The target was DNA-directed RNA polymerase subunit Rpo6, from Thermoprotei.

Target sequence: MKDNIISHIKKAEVRYGPLRLTRYEKARIIAARALQLDLGAIPLIDVSKLPKDPVEIAKEELRSGVLPFTLIRRLPNGNEEMIPVAKLIELEKKLFGFVEF

Starting nanobody, numbered sequentially along the chain: QVQLVETGGGSVQAGDSLTLSCAASERISSFDRMGWYRQVPGKEREPVAALDRNGRVINYADSVEGRFTISRDNAKNTMYLRMSSLKPEDTAVYYCAAIRDLGGGFGIIYWGQGTQVTVSS

Folding the sequences together gives this model.
Amino acid sequence: MKDNIISHIKKAEVRYGPLRLTRYEKARIIAARALQLDLGAIPLIDVSKLPKDPVEIAKEELRSGVLPFTLIRRLPNGNEEMIPVAKLIELEKKLFGFVEF
Amino acid sequence: QVQLVETGGGSVQAGDSLTLSCAASERISSFDRMGWYRQVPGKEREPVAALDRNGRVINYADSVEGRFTISRDNAKNTMYLRMSSLKPEDTAVYYCAAIRDLGGGFGIIYWGQGTQVTVSS
């Protein structure tokens, strides 16, 4: 019954694109966030037990579902879909049990 | 970090005008697009108006064209939505949005907290 659940989620929450962030999307989001952190942005997670590497911090912020970004995906026909990044992380955890990088 | 704060919402009568403002914590010219969205409870956020990086209008929603004007003032680091001839159908929470393209056919949107506009008949 996994196909019924995926089909239902696509109809309700993610209409056109994949149900999780692609590895390319993750890499670009992490790079953009790491630059913000390197320029002095305050981390959105407790970093006391993390390396002081902005890339590793951004990766853990993404994995934790705390980034307040909304993803906009542009289709070839010019239509756009908006999905909260946190929602895609939540869906990935629900469907696959972990966030793959 | 990117912080967007909307002001200017309120309750008005049909036919009235309002101007919404969006103040940004970063230079608004640094975004690939900026714009206004609106959301009625139970429905998806929908685009209302947008500016490109150079401050030129990209698009208006068909339902607001001719009545709404989007603009920005780079010196004040503020984007505006001037709404005239307001209708009850314009009742919604209005959100400021800033969009940064990340390549590969996608980008990210930063949102404000929203400001309520209520238009009574």
């Amino acid at each position: 019954m996994k196909d019924n659940i995926i089909s239902h989620i696509k109809k309700a929450e993610v209409r056109y694109g994949p149900l999780r962030l692609t590895r390319y999307e993750k890499a670009r989001i992490i790079a953009a966030r790491a630059l913000q952190l390197d320029l002095g942005a305050i981390p959105l997670i407790d970093v006391s037990k993390l390396p002081k590497d902005p890339v590793e911090i951004a990766k853990e912020e993404l994995r934790s579902g705390v980034l307040p970004f909304t993803l906009i995906r542009r289709l070839p026909n010019g239509n756009e879909e908006m999905i909260p990044v946190a929602k895609l992380i939540e869906l990935e955890k629900k469907l696959f049990g972990f966030v793959e990088f | 970090q990117v912080q967007l704060v909307e002001t200017g919402g309120g309750s008005v009568q049909a036919g009235d005008s309002l101007t919404l403002s969006c103040a940004a914590s970063e230079r608004i010219s640094s975004f690939d697009r900026m714009g206004w969205y609106r959301q009625v409870p139970g429905k998806e956020r929908e685009p209302v108006a947008a500016l490109d990086r150079n401050g030129r209008v990209i698009n208006y929603a068909d339902s607001v064209e001719g009545r709404f004007t989007i603009s920005r003032d780079n010196a004040k680091n503020t984007m505006y939505l001037r709404m005239s001839s307001l209708k009850p159908e314009d009742t919604a929470v209005y959100y400021c949005a800033a969009i940064r393209d990340l390549g590969g056919g996608f980008g990210i949107i930063y949102w404000g907290q929203g400001t309520q506009v209520t238009v009574s008949s």

All structures and binding outcomes here came from prediction, and none was measured.

The first trial mutated the nanobody's CDR3 loop, changing phenylalanine 106 to tryptophan and glycine 107 to tryptophan. The modelled interaction got much weaker, with no reliable pose. Phe106 had rested against the target's Tyr24, Glu25, Arg28, Leu71 and Arg73, while Gly107 made a backbone hydrogen bond with target Ile72. The paired indole rings may have crowded this stretch. The starting design remained the template, the best design so far.

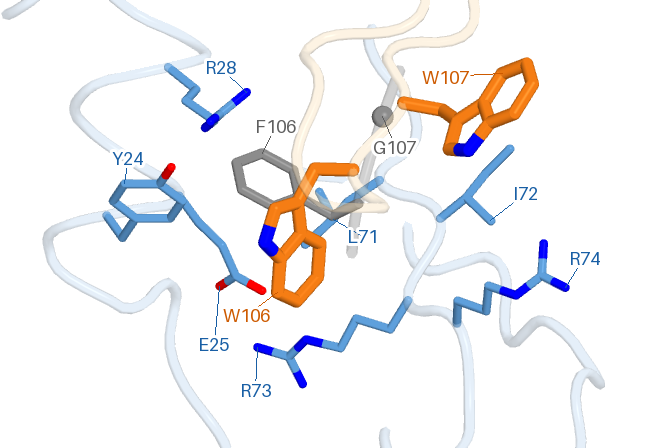
Phenylalanine 106 and glycine 107 to tryptophan near target Tyr24 and Ile72, with old side chains gray, new ones orange and target residues blue. Here and below, any dashes link polar atoms that lie close in one sampled model; the text follows the consensus of the predictions, so the two can differ.

Trial 2 changed aspartate 101 to proline, glycine 104 to serine, isoleucine 109 to tryptophan and tyrosine 110 to tryptophan. This was predicted to impair binding severely, and the placement became uncertain. Proline could not keep Asp101's salt bridge to target Arg74, nor tryptophan the Tyr110 hydroxyl near target Gln36, but the causes could not be separated.

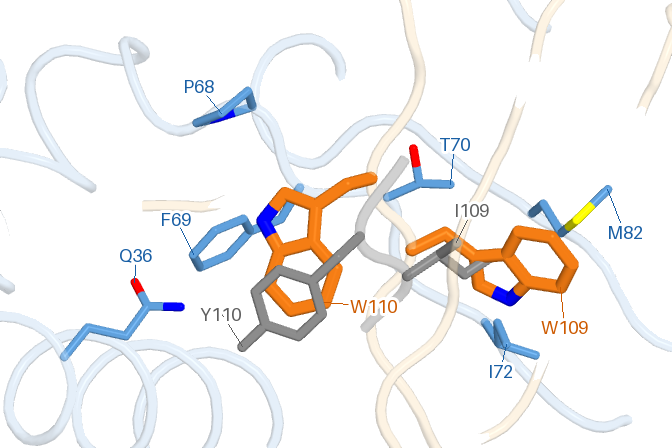
Isoleucine 109 and tyrosine 110 to tryptophan, beside target Gln36, Phe69 and Thr70.

Trial 3 combined glycine 103 to lysine, phenylalanine 106 to isoleucine, isoleucine 108 to leucine and isoleucine 109 to alanine. The set was computed to be favorable and became the template. Ile106 kept the target's Tyr24, Glu25 and Arg28, while Leu108 reached beyond Phe69 to Ile29 and Leu71. Ala109 gave up some packing but retained its backbone bond to target Thr70, and Lys103 only grazed the surface. Leucine's wider hydrophobic reach plausibly helped, although no mutation was tested alone.

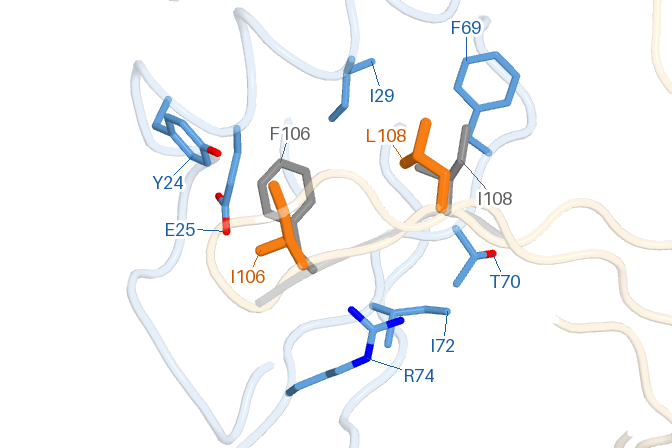
Phenylalanine 106 to isoleucine and isoleucine 108 to leucine, with target Tyr24, Ile29 and Phe69.

Trial 4 brought isoleucine 99 to leucine, glycine 105 to asparagine, isoleucine 106 to tryptophan and glycine 107 to serine. Predicted binding weakened sharply, leaving no dependable pose. The glycines had paired their backbones with the target's strand at Arg74 and Ile72, and rebuilding so much of this segment may have disturbed that pairing.

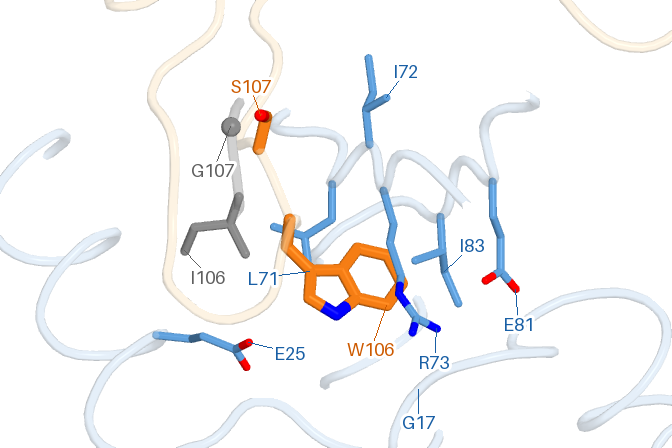
Isoleucine 106 to tryptophan and glycine 107 to serine, near target Glu25, Ile72 and Arg73.

Trial 5 took glycine 104 to alanine and leucine 108 to tyrosine. The pair was computed to be highly unfavorable, and docking was unresolved. Gly104 had only brushed target Tyr24, whereas Leu108 sat among target Ile29, Phe69 and Leu71, perhaps too tight and oily a spot for a phenol ring.

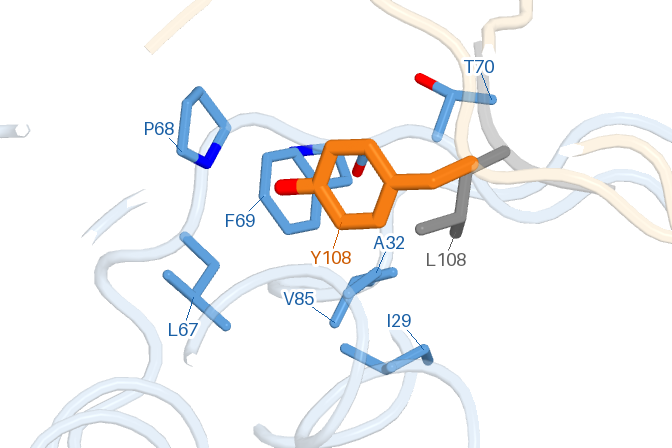
Leucine 108 to tyrosine, overlaid on the earlier pose near target Ile29 and Phe69.

In trial 6, the mutations were isoleucine 99 to alanine and isoleucine 106 to valine. The modelled interaction got far weaker. Ala99 scarcely reached target Ile72, and Val106 lost target Arg28, as did the backbone of binder Leu102. A new backbone bond from Lys103 to target Tyr24 apparently could not offset the reduced packing.

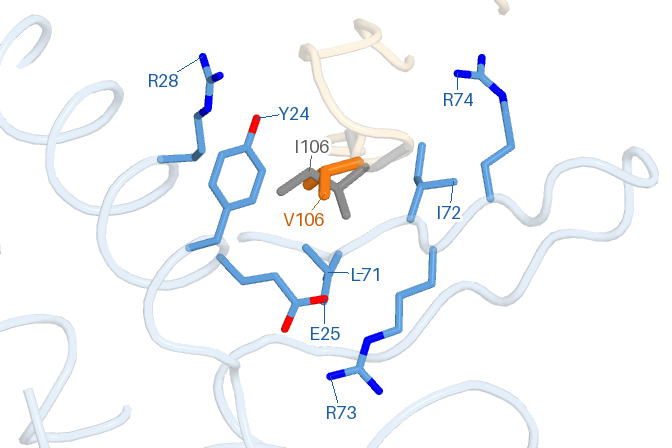
Isoleucine 106 to valine, facing target Tyr24, Glu25 and Arg28.

Trial 7 changed arginine 33 to tyrosine in CDR1, plus glycine 105 to serine, isoleucine 106 to threonine and glycine 107 to asparagine. These were predicted to impair binding greatly, and no trustworthy pose emerged. Tyrosine removed the charge behind Arg33's salt bridge to target Glu80, while the other mutations altered the segment lying along the target's strand.

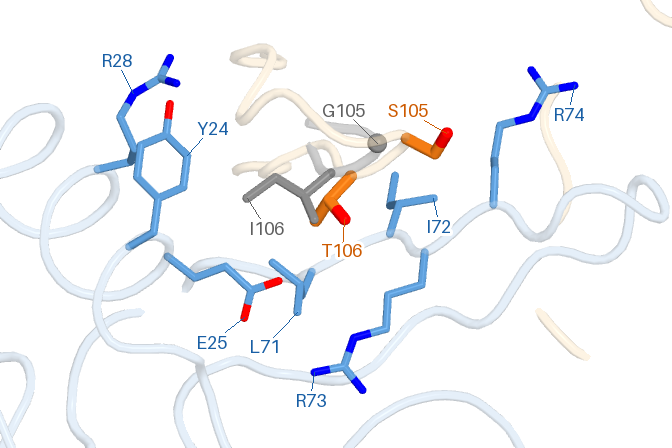
Isoleucine 106 to threonine and glycine 105 to serine, near target Glu25 and Arg74.

Trial 8 introduced arginine 100 to glutamate, lysine 103 to arginine, isoleucine 106 to glycine and alanine 109 to isoleucine. The result was computed to be unfavorable. Glu100 gained a salt bridge to target Arg28, Arg103 engaged target Tyr24, and Ile109 recovered target Met82. However, the packing at 106 vanished, the pose shifted, and Gly105 lost its backbone bond to target Arg74. Those losses seemed to outweigh the gains.

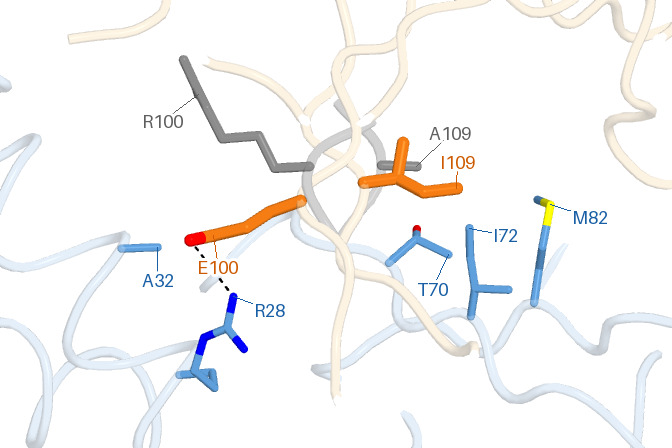
Alanine 109 to isoleucine and arginine 100 to glutamate, with target Arg28, Thr70 and Met82.

Trial 9 paired alanine 109 to leucine with tyrosine 110 to serine. The modelled interaction got weaker. Leu109 added packing against target Thr70, but Ser110 hardly reached target Phe69, suggesting that the lost aromatic contact mattered more.

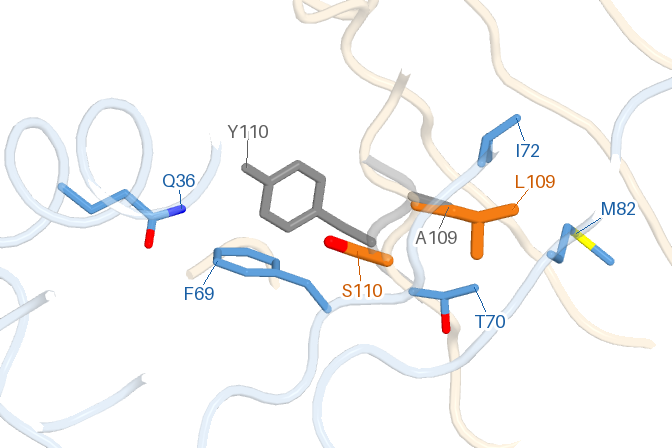
Alanine 109 to leucine and tyrosine 110 to serine, beside target Phe69 and Thr70.

Trial 10 made lysine 103 to glycine and isoleucine 106 to serine. A large impairment of binding was predicted. Position 103 stayed peripheral, while Ser106 traded packing on target Tyr24, Glu25 and Arg28 for a hydrogen bond to Glu25. That polar contact seemed a poor substitute for burying nonpolar surface.

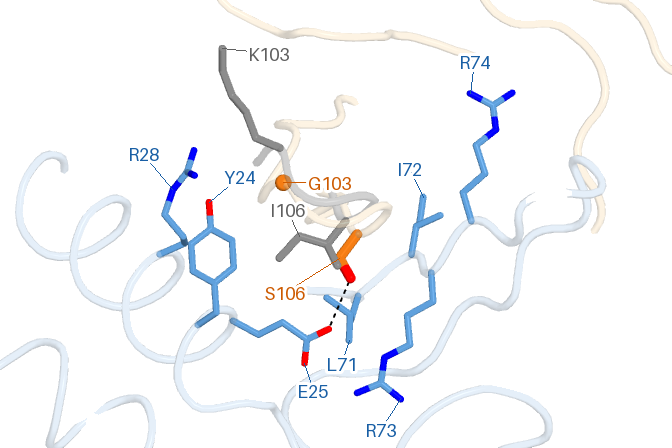
Isoleucine 106 to serine and lysine 103 to glycine, near target Tyr24, Glu25 and Arg28.

Trial 11 tested isoleucine 106 to threonine and alanine 109 to serine. This was computed to be strongly unfavorable, with no settled pose. Both mutations put hydroxyls where nonpolar groups had met the target, at Tyr24 and Ile72 respectively, possibly making burial more costly.

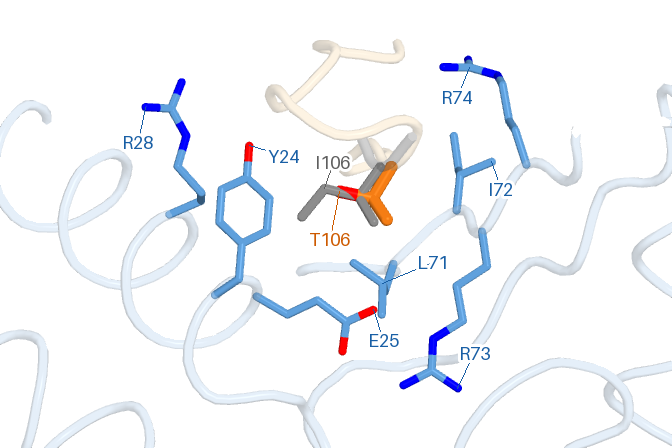
Isoleucine 106 to threonine, among target Tyr24, Glu25 and Arg28.

Trial 12 changed glycine 104 to leucine and glycine 105 to valine. The modelled interaction got much weaker, and the nanobody could not be placed reliably. Gly105 had bonded to the backbone of target Arg74, perhaps in a conformation that branched valine could not adopt, though either mutation might have contributed.

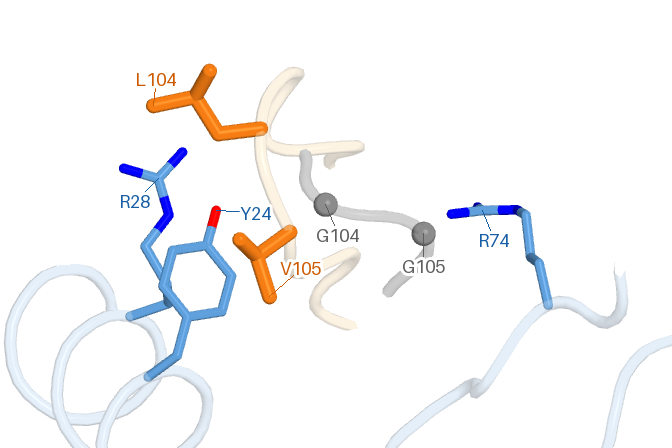
Glycine 105 to valine and glycine 104 to leucine, overlaid on the earlier pose near target Tyr24 and Arg74.

Trial 13 combined arginine 56 to glycine, in CDR2, with glycine 107 to phenylalanine. This was predicted to improve binding, and both joined the template. Phe107 kept the backbone bond to target Ile72 and added packing on Ile72 and Arg74, whose flat guanidinium group can suit an aromatic neighbor. Position 56 had no stable contact before or after, so the ring was the likelier contributor.

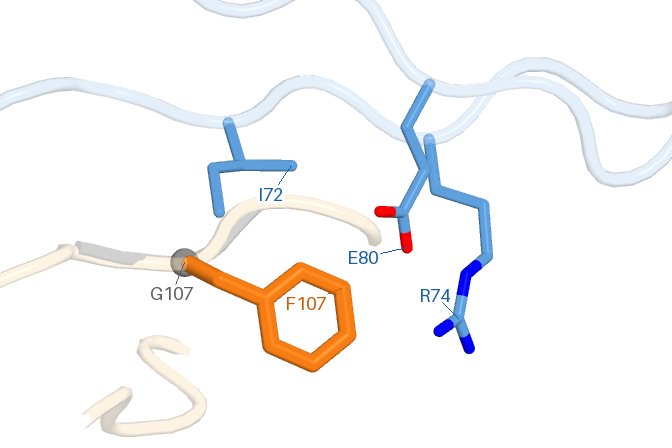
Glycine 107 to phenylalanine, with target Ile72, Arg74 and Glu80.

Trial 14 took arginine 100 to glutamate and glycine 104 to leucine. The modelled interaction got stronger, and this design became the template. Leu104 covered target Tyr24, which glycine had only skimmed, and Ile106 gained target Arg73. Glu100 merely brushed target Ala32, so added packing was the more evident explanation. Leucine's acceptance here also pointed to Val105 as the problem in trial 12.

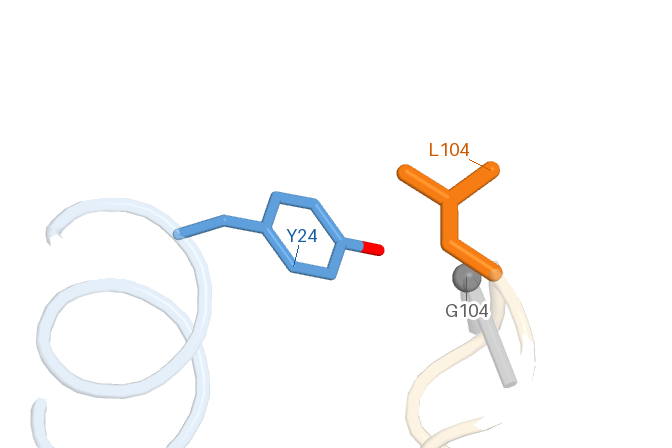
Glycine 104 to leucine, beside target Tyr24.

Trial 15 introduced aspartate 101 to asparagine, lysine 103 to arginine, isoleucine 106 to threonine and phenylalanine 107 to methionine. Together they were computed to be unfavorable. Asn101 gained a backbone bond to target Arg28, but Thr106 exchanged the target's Tyr24, Glu25 and Arg73 for Leu71. Met107 lost target Arg74, and Leu104 came off target Tyr24, so thinner packing probably explained the decline.

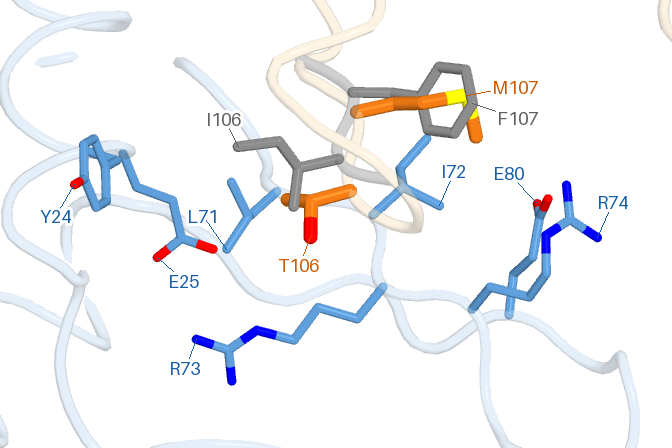
Phenylalanine 107 to methionine and isoleucine 106 to threonine, near target Tyr24, Leu71 and Arg74.

Trial 16 made phenylalanine 107 to asparagine and tyrosine 110 to histidine. Binding was predicted to suffer greatly. Asn107 held onto target Ile72 but lost Arg74, and Ile106 lost target Arg73. His110 still met target Phe69. Smaller, more polar side chains presumably covered these surfaces less well.

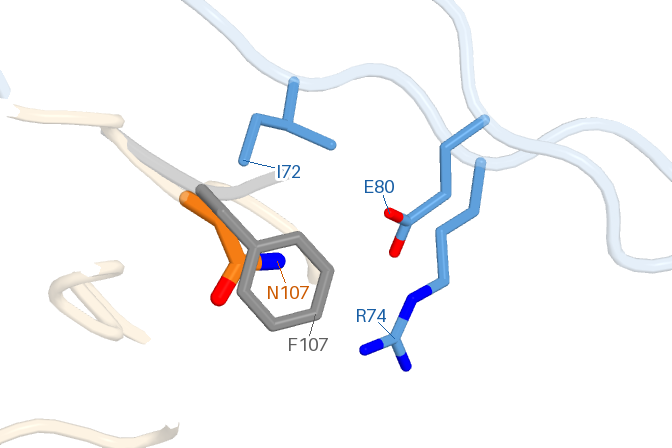
Phenylalanine 107 to asparagine, with target Ile72, Arg74 and Glu80.

Trial 17 changed isoleucine 99 to tyrosine and glycine 105 to methionine. The modelled interaction got far weaker, without a credible pose. Tyrosine may have been too large for Ile99's place against target Ile72, and methionine may have disrupted the backbone pairing with target Arg74.

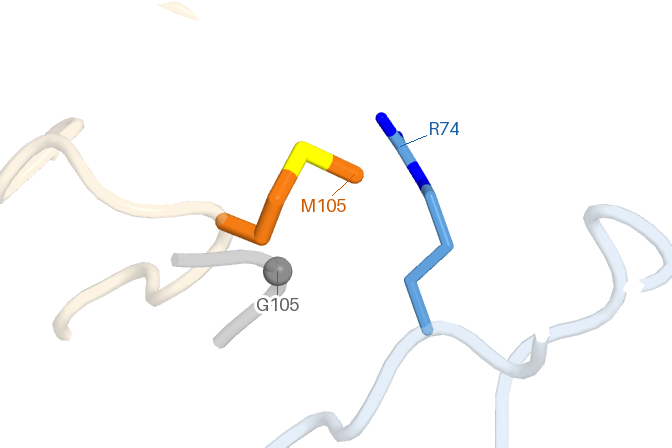
Glycine 105 to methionine, overlaid on the earlier pose beside target Arg74.

Trial 18 paired alanine 109 to tyrosine with tyrosine 110 to tryptophan. The combination was computed to be very unfavorable, and its placement was unclear. Ala109 had bonded to the backbone of target Thr70, and Tyr110 had rested on target Phe69. Enlarging both may have pushed the strands apart.

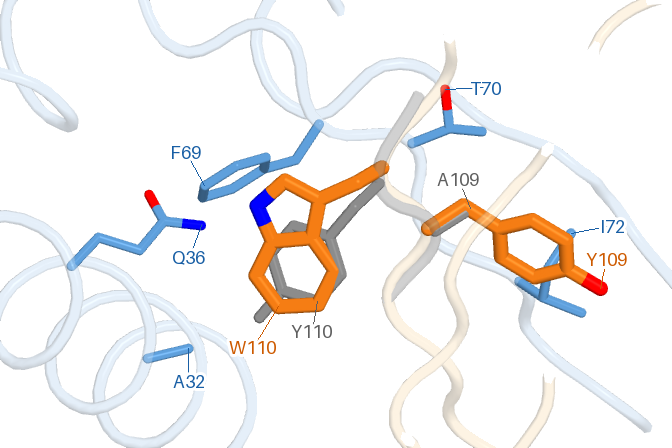
Alanine 109 to tyrosine and tyrosine 110 to tryptophan, near target Phe69 and Thr70.

Trial 19 tested arginine 33 to lysine and tyrosine 110 to aspartate. These were predicted to impair binding heavily. Although still positive, Lys33 did not keep the salt bridge to target Glu80. Asp110 gained a hydrogen bond to target Gln36 and still touched Phe69, but Ile99 lost target Ile72. The missing salt bridge and ring could both have mattered.

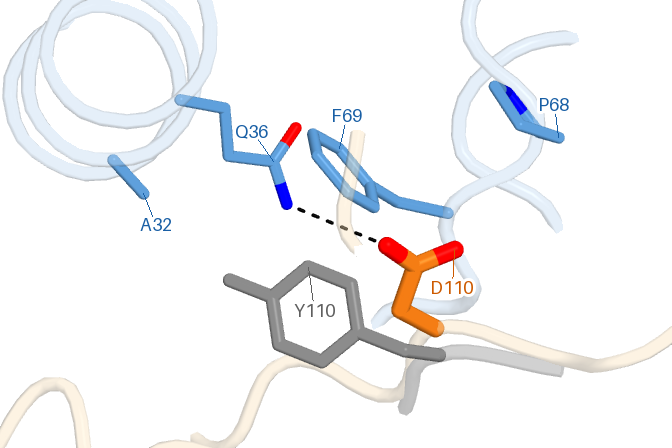
Tyrosine 110 to aspartate, near target Gln36 and Phe69.

The best design overall came from trial 14 and carried the mutations of trials 3, 13 and 14. Its modelled interaction was much stronger than the starting nanobody's, with a confidently predicted interface.

Final sequence: QVQLVETGGGSVQAGDSLTLSCAASERISSFDRMGWYRQVPGKEREPVAALDRNGGVINYADSVEGRFTISRDNAKNTMYLRMSSLKPEDTAVYYCAAIEDLKLGIFLAYWGQGTQVTVSS

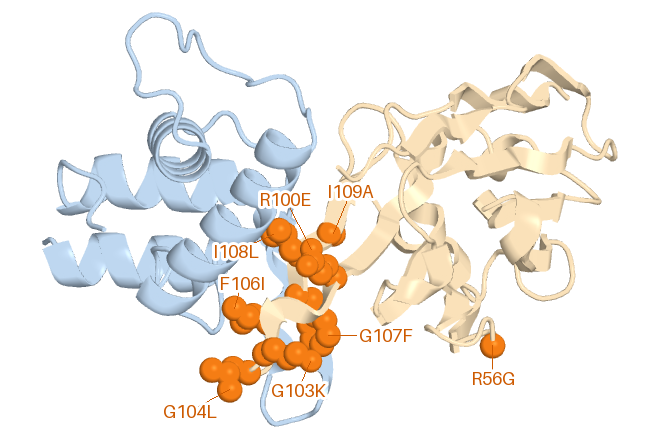
The final complex, with the target pale blue, the binder pale orange and side chains that differ from the start as orange spheres.

For this target, the predictions favored a CDR3 that paired its backbone with the target's strand, through binder positions 105, 107 and 109 to Arg74, Ile72 and Thr70. Around that pairing they favored fitted hydrophobic side chains: Leu104 and Ile106 at the target's Tyr24 helix, Ile99 against its Ile72, Phe107 across its Ile72 and Arg74, Leu108 at its Ile29 and Phe69, and Tyr110 on its Phe69. A small alanine sufficed at 109. Binder Leu102 held target Arg28, Arg33 supplied the salt bridge to target Glu80, and framework Tyr37 and Trp111 covered target Met82.

The predictions disfavored designs that replaced Gly105, Ile99, Arg33 or Tyr110, put small or polar residues at 106, or placed tryptophan at 106, 107, 109 or 110. Because mutations always came in groups, these preferences remained inferences, but new polar contacts repeatedly failed to make up for lost packing.